# Side-chain choices in a minibinder for ClpS

The target is the ATP-dependent Clp protease adaptor protein ClpS from Marinilabiliaceae.

Target sequence: MVAFSKKWKKDELDKSTGKQKMLILHNDSVNSFDYVIKTLCEVCDHDTIQAEQCAFLTHFKGQCEIAVGEVADLVPLKNKLLNKNLIVSIH

Starting binder sequence: MKRLFFYMLLLEVVNRFSGEVKENGMLASLQVTSKGDNIKLTLTVFKDGYKVGRVVEEVPKDATFKEVKETVQKFADQIEKKLKELN

However plausible they look, the structures and binding outcomes described here are computed predictions, not measurements.

## The binder's first helix

What happens when the starting binder takes N15->T/K51->D, in its first helix and third strand?

The candidate ranks about the same, so the start remains the incumbent, the best design so far and the basis for the next candidate. Binder N15 hydrogen-bonds to target K61 and rests against it, whereas T15 only grazes it. Binder position 51 has no lasting target contact with either charge. The pose shifts, giving the helix contacts with target V2 and F4 while others disappear, including the hydrogen bond from binder S29 to target E65. Gains and losses may cancel.

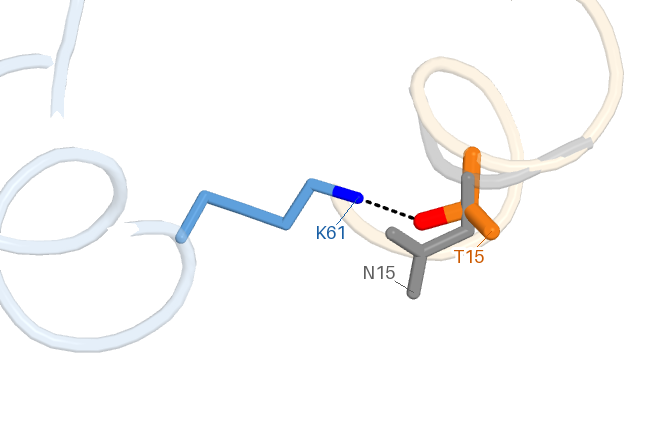
N15->T beside target K61, with the old side chain in gray, the new one in orange and the target in blue. Dashes in these pictures mark polar contacts in a single prediction; only those that persist from model to model count as bonds in the text.

How does the binder fare with L11->A in the same helix?

Its rank hardly changes, and L11 stays. The leucine lies against target F56, L57, F60 and K61, while alanine only brushes Q53, F56 and L57. As the binder shifts, its Y50 meets target K15 and its V14 leaves target L57. The contacts do not readily explain why losing so much nonpolar surface costs so little.

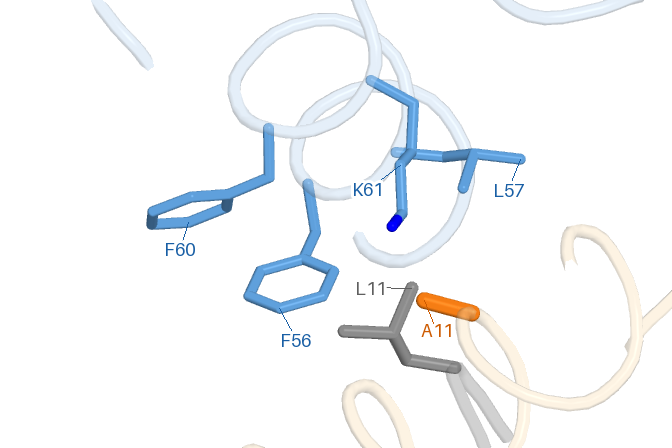
L11->A with target F56, L57, F60 and K61.

What does L4->Y do at the beginning of this helix?

This candidate ties with the incumbent and is set aside. Leucine and tyrosine both lean on target F56, although the pose moves. The aromatic ring finds no additional steady partner, which may be why it brings no advantage.

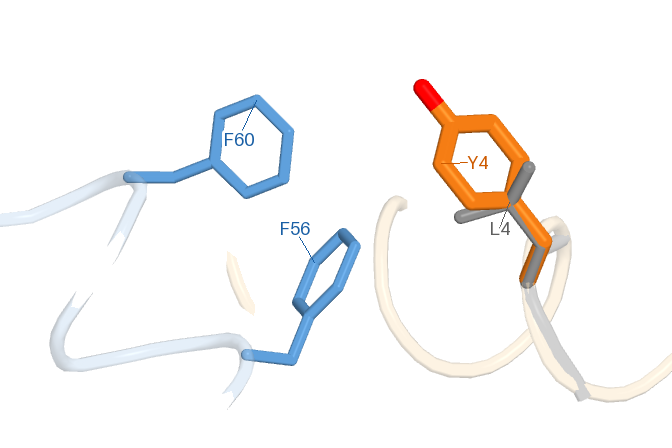
L4->Y near target F56 and F60, with the old binder superimposed on the new pose.

Where does the helical combination Y7->M/M8->V/V14->Y rank?

It comes out roughly level, and none of it is kept. Binder M7 covers target E52, Q53 and F56 as tyrosine does, but lacks the hydrogen bond to E52. In the shifted pose, binder V8 scarcely reaches target F56, and binder L4 loses its hold there. Meanwhile, binder Y14 spans target L57 and K61, where valine meets only L57, possibly offsetting those losses.

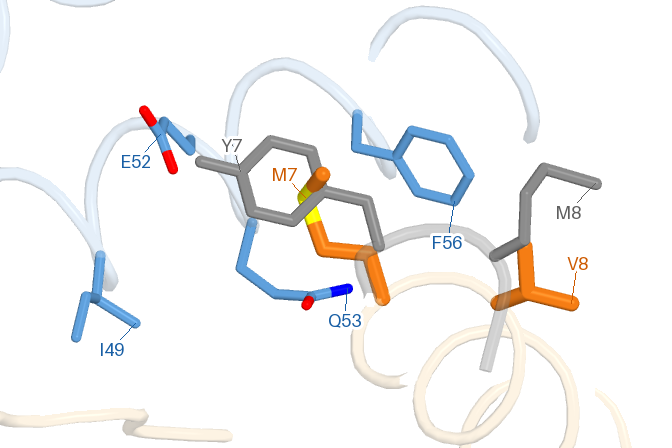
Y7->M/M8->V with target I49, E52, Q53 and F56.

## The binder's strands and their neighbours

What follows from L30->Q/I39->L, in the binder's first and second strands?

The ranking is essentially unchanged, as is the incumbent. Binder L30 skims target E65, and Q30 adds only glancing contacts with target Q53 and L57. At binder position 39, either isomer rests on target I49. A shift in pose lets binder Y7 hydrogen-bond to the backbone of I49 and brings binder Q31 against target Q50, with no evident net benefit.

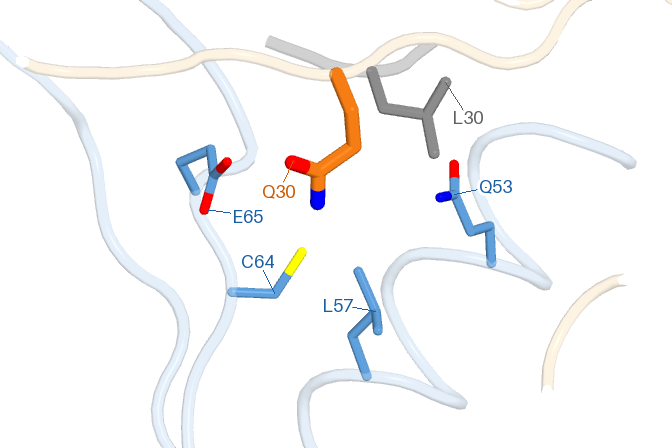
L30->Q among target Q53, L57, C64 and E65.

How does S29->E/Y50->F/L86->Q, spread over two strands and the second helix, compare?

It ranks lower and is dropped. In the incumbent, binder S29 hydrogen-bonds to target E65, Y50 lightly contacts target D14, G18 and K19, and L86 sits against target W8. The candidate cannot be placed reliably, so its contacts are unknown. Repulsion between the new glutamate and target E65 is plausible, but the other replacements could also be responsible.

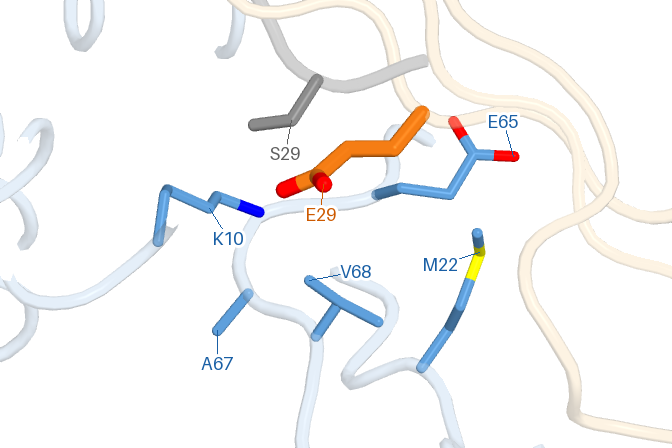
S29->E with target K10, M22, E65, A67 and V68.

What is the effect of L27->Q in the first strand?

The candidate ranks higher and becomes the incumbent, carrying Q27 forward. Like leucine, glutamine lies against target M22, and further along the strand the backbone of binder V32 gains a hydrogen bond to target Q50. Glutamine may preserve the contact through its methylene groups while offering a tip better suited to water, though the contacts at this position do not settle the cause.

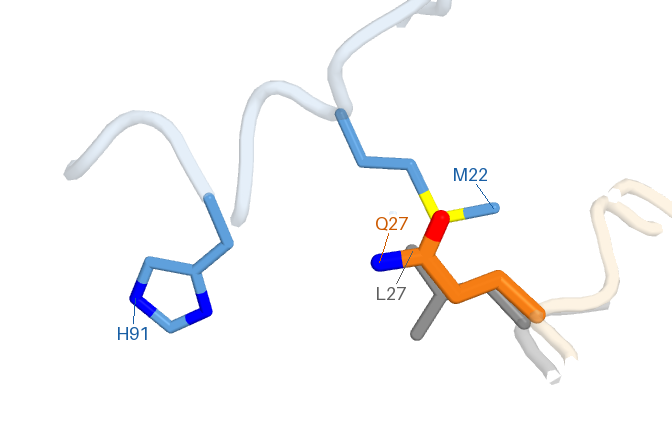
L27->Q beside target M22 and H91.

What comes of Y7->N/F46->N, in the first helix and second strand?

This pair ranks far lower, so both aromatic residues stay. Binder Y7 covers target E52, Q53 and F56 and hydrogen-bonds to E52, while binder F46 lies across target Q20, M22 and V68. No dependable pose emerges for the candidate. Short, polar asparagines probably cannot replace these broad surfaces, but the loss cannot be assigned to either site alone.

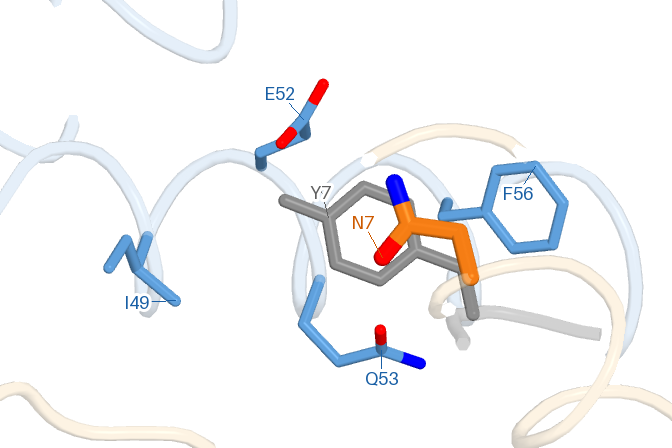
Y7->N with target I49, E52, Q53 and F56.

## Beside the target's Q50 and Q53

How does the binder's first strand respond to V32->K?

The candidate ranks lower, and valine is retained. Binder V32 nestles against target I49 and Q53, and its backbone hydrogen-bonds with target Q50. Lysine keeps the packing and the bond between backbones, and adds a hydrogen bond to Q53. However, the other backbone bond to Q50 disappears, as does the packing of binder R3 against target E52. A long, charged side chain may fit awkwardly where the chains approach so closely.

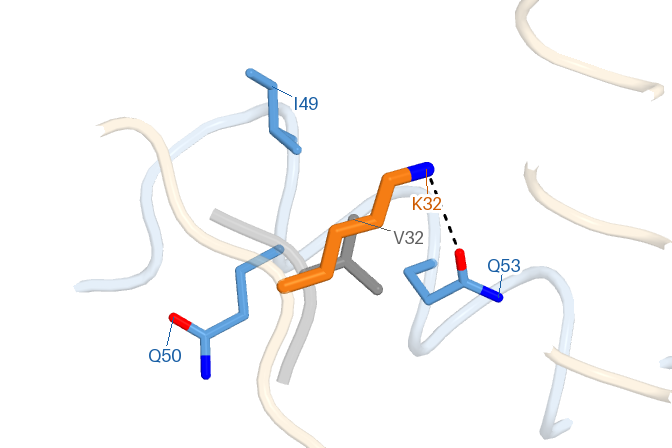
V32->K with target I49, Q50 and Q53.

And what of the uncharged replacement V32->Q?

It also ranks lower than the incumbent and is discarded. Binder Q32 still contacts target I49 and Q53 and adds a hydrogen bond to Q53. Its backbone keeps a bond to target Q50, but the direct link between backbones is lost. Binder L30 gains contact with Q53, while binder R3 again loses its packing against target E52. Since glutamine and lysine both fall short, length seems a likelier problem than charge alone.

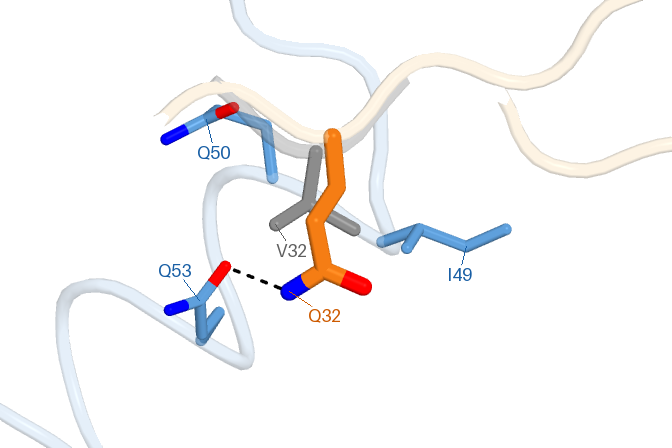
V32->Q with target I49, Q50 and Q53.

Where does V14->D/V32->H, pairing a helix replacement with another at this strand position, place the binder?

It ranks far lower, leaving the incumbent in place. The candidate's pose is too uncertain to read. Aspartate puts a charge where binder V14 meets the nonpolar target L57, and histidine puts a ring where binder V32 fits beside target I49, Q50 and Q53. Either could be harmful, and this pair does not separate them.

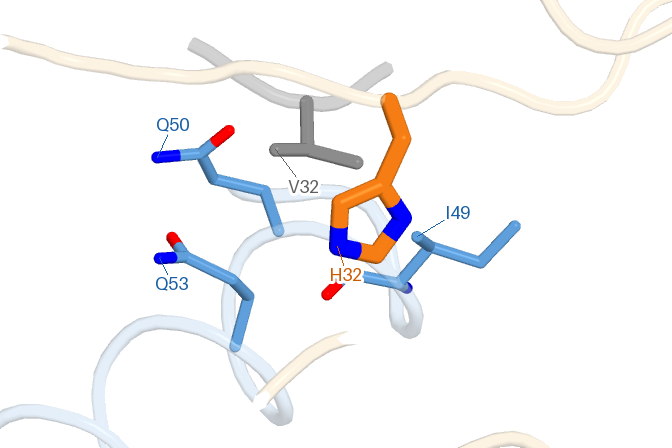
V32->H near target I49, Q50 and Q53, with the candidate superimposed on the earlier design's pose.

## Around the target's M22

What does F46->M do in the binder's second strand?

The rank stays about where it is, and F46 is kept. Methionine preserves the contacts with target M22 and V68 but gives up the one with Q20. This suggests that nonpolar coverage of M22 and V68 is enough here, with or without an aromatic ring.

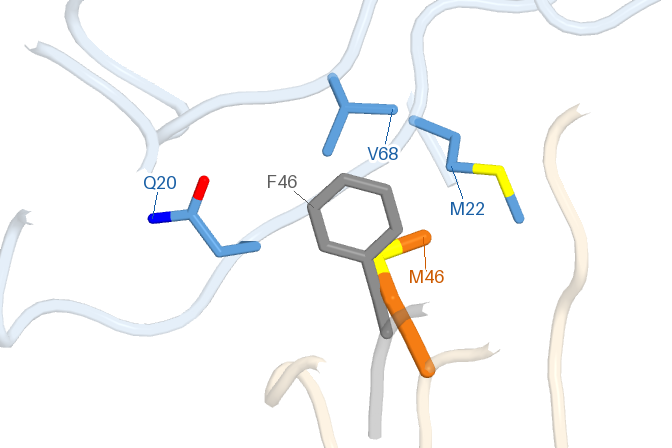
F46->M with target Q20, M22 and V68.

How does S29->M, in the first strand, turn out?

It ranks far higher, and M29 joins Q27 in the new incumbent. Serine offers a hydrogen bond to target E65, whereas methionine stretches across target M22, E65, I66 and A67. Its flexible, nonpolar side chain probably buries strand surface that serine leaves open. That can outweigh a surface hydrogen bond, for which water competes. As the only replacement, it earns the credit.

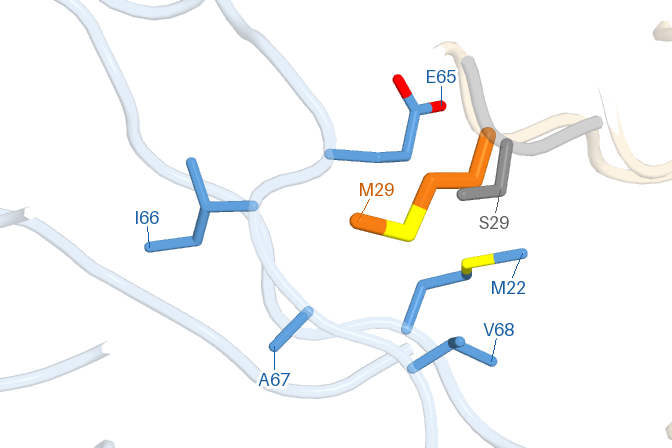
S29->M with target M22, E65, I66, A67 and V68.

## The target's helical face and the binder's loops

What happens with V32->A/S34->D, both in the binder's first strand?

The candidate ranks higher, and both replacements pass into the incumbent. Binder A32 keeps the bond between its backbone and that of target Q50, along with the contact with Q53. It gives up target I49 and the other bond to Q50, and the backbone of binder L30 also loses a bond to Q50.

Binder D34 retains serine's backbone hydrogen bond to target D47 and now rests against D47 and I49. Alanine may ease the close approach while aspartate takes over at I49, but neither is tested alone. Charge attraction between D34 and D47 cannot be the reason, since both are acidic.

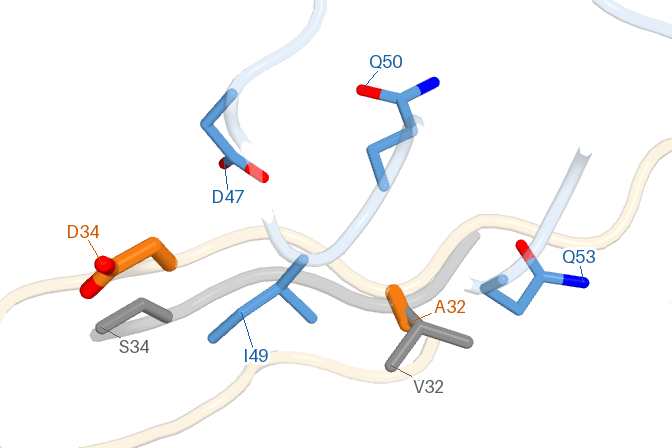
V32->A/S34->D with target D47, I49, Q50 and Q53.

What is the result of L4->A in the first helix?

The two designs rank about equally, and the incumbent keeps L4. Alanine hardly reaches target F56, which leucine lies against, and binder L11 also loses its contact with that ring. With tyrosine and alanine both neutral, binder position 4 appears tolerant of size.

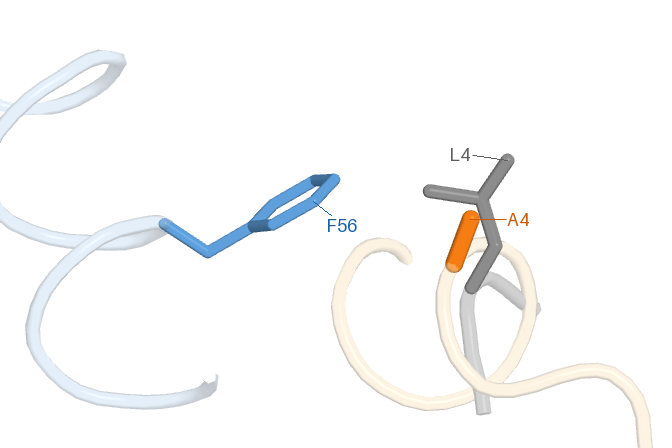
L4->A beside target F56.

How does R3->Y/F6->L/L43->Y fare, across the binder's opening loop, first helix and second strand?

This combination ranks higher and becomes the incumbent. Binder R3 forms a salt bridge with target E52, whereas Y3 settles against target I49. Binder M1 gains contacts with target F33 and E52, and binder Y7 reaches I49, although binder Q27 loses a hydrogen bond to the backbone of target H91. Broader nonpolar coverage may explain the gain. Binder positions 6 and 43 have no lasting target contact before or after, but could act through the fold, so Y3 cannot take sole credit.

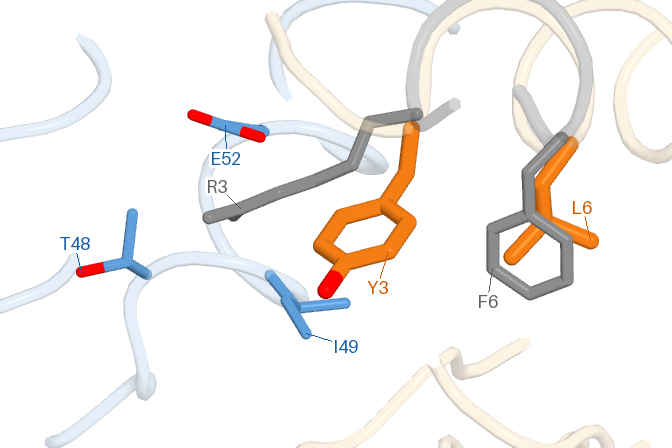
R3->Y/F6->L with target T48, I49 and E52.

What does D48->E change in the loop after the binder's second strand?

It makes no appreciable difference to the rank, and D48 stays. Both acidic side chains merely graze target K19, so the extra methylene appears to add nothing useful.

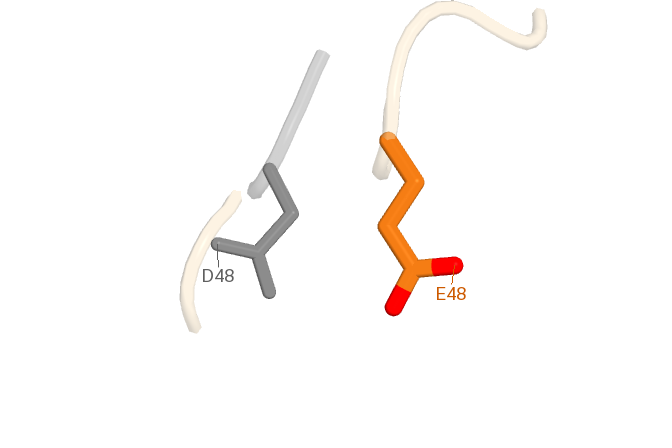
D48->E, with no target residue near enough to be drawn.

## The whole interface

The best design overall carries R3->Y/F6->L/L27->Q/S29->M/V32->A/S34->D/L43->Y. It ranks far higher than the start, and its interface is predicted with confidence.

Final binder sequence: MKYLFLYMLLLEVVNRFSGEVKENGMQAMLQATDKGDNIKLTYTVFKDGYKVGRVVEEVPKDATFKEVKETVQKFADQIEKKLKELN

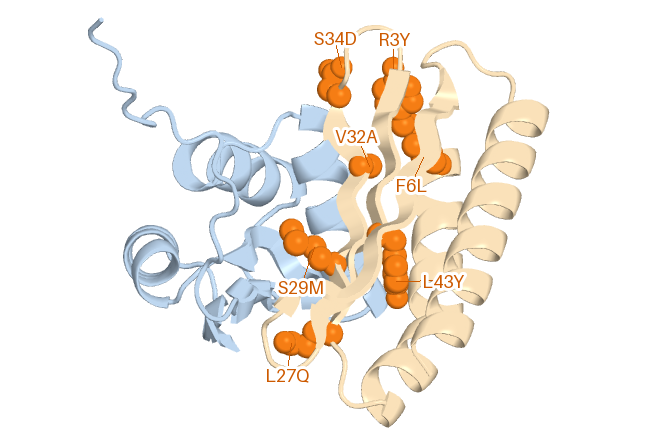
The final complex, with the target in pale blue, the binder in pale orange and side chains that differ from the start as orange spheres.

On the target's strands, the predictions favor nonpolar coverage of M22 and the stretch from E65 to V68. Methionine at binder position 29 is the clearest single gain. Glutamine is preferred to leucine at position 27, and either phenylalanine or methionine serves at position 46.

Near target Q50, they favor a close approach with a hydrogen bond between backbones. Binder position 32 does best when small, with alanine there and aspartate at position 34 the preferred pairing.

On the target's helical face, the favored design uses aromatic and other nonpolar side chains. Binder Y3 and Y7 cover target I49, Y7 also hydrogen-bonds to target E52, and binder L4, M8, L11 and V14 line the patch around target F56 and L57. Binder positions 4 and 11 each tolerate alanine, so a visible contact need not be an essential one.

The predictions argue against lysine or glutamine at binder position 32, even though each adds a hydrogen bond. With less certainty, because the evidence comes from combined replacements, they also disfavor histidine there, acidic residues at binder positions 14 and 29, and asparagines in place of binder Y7 and F46.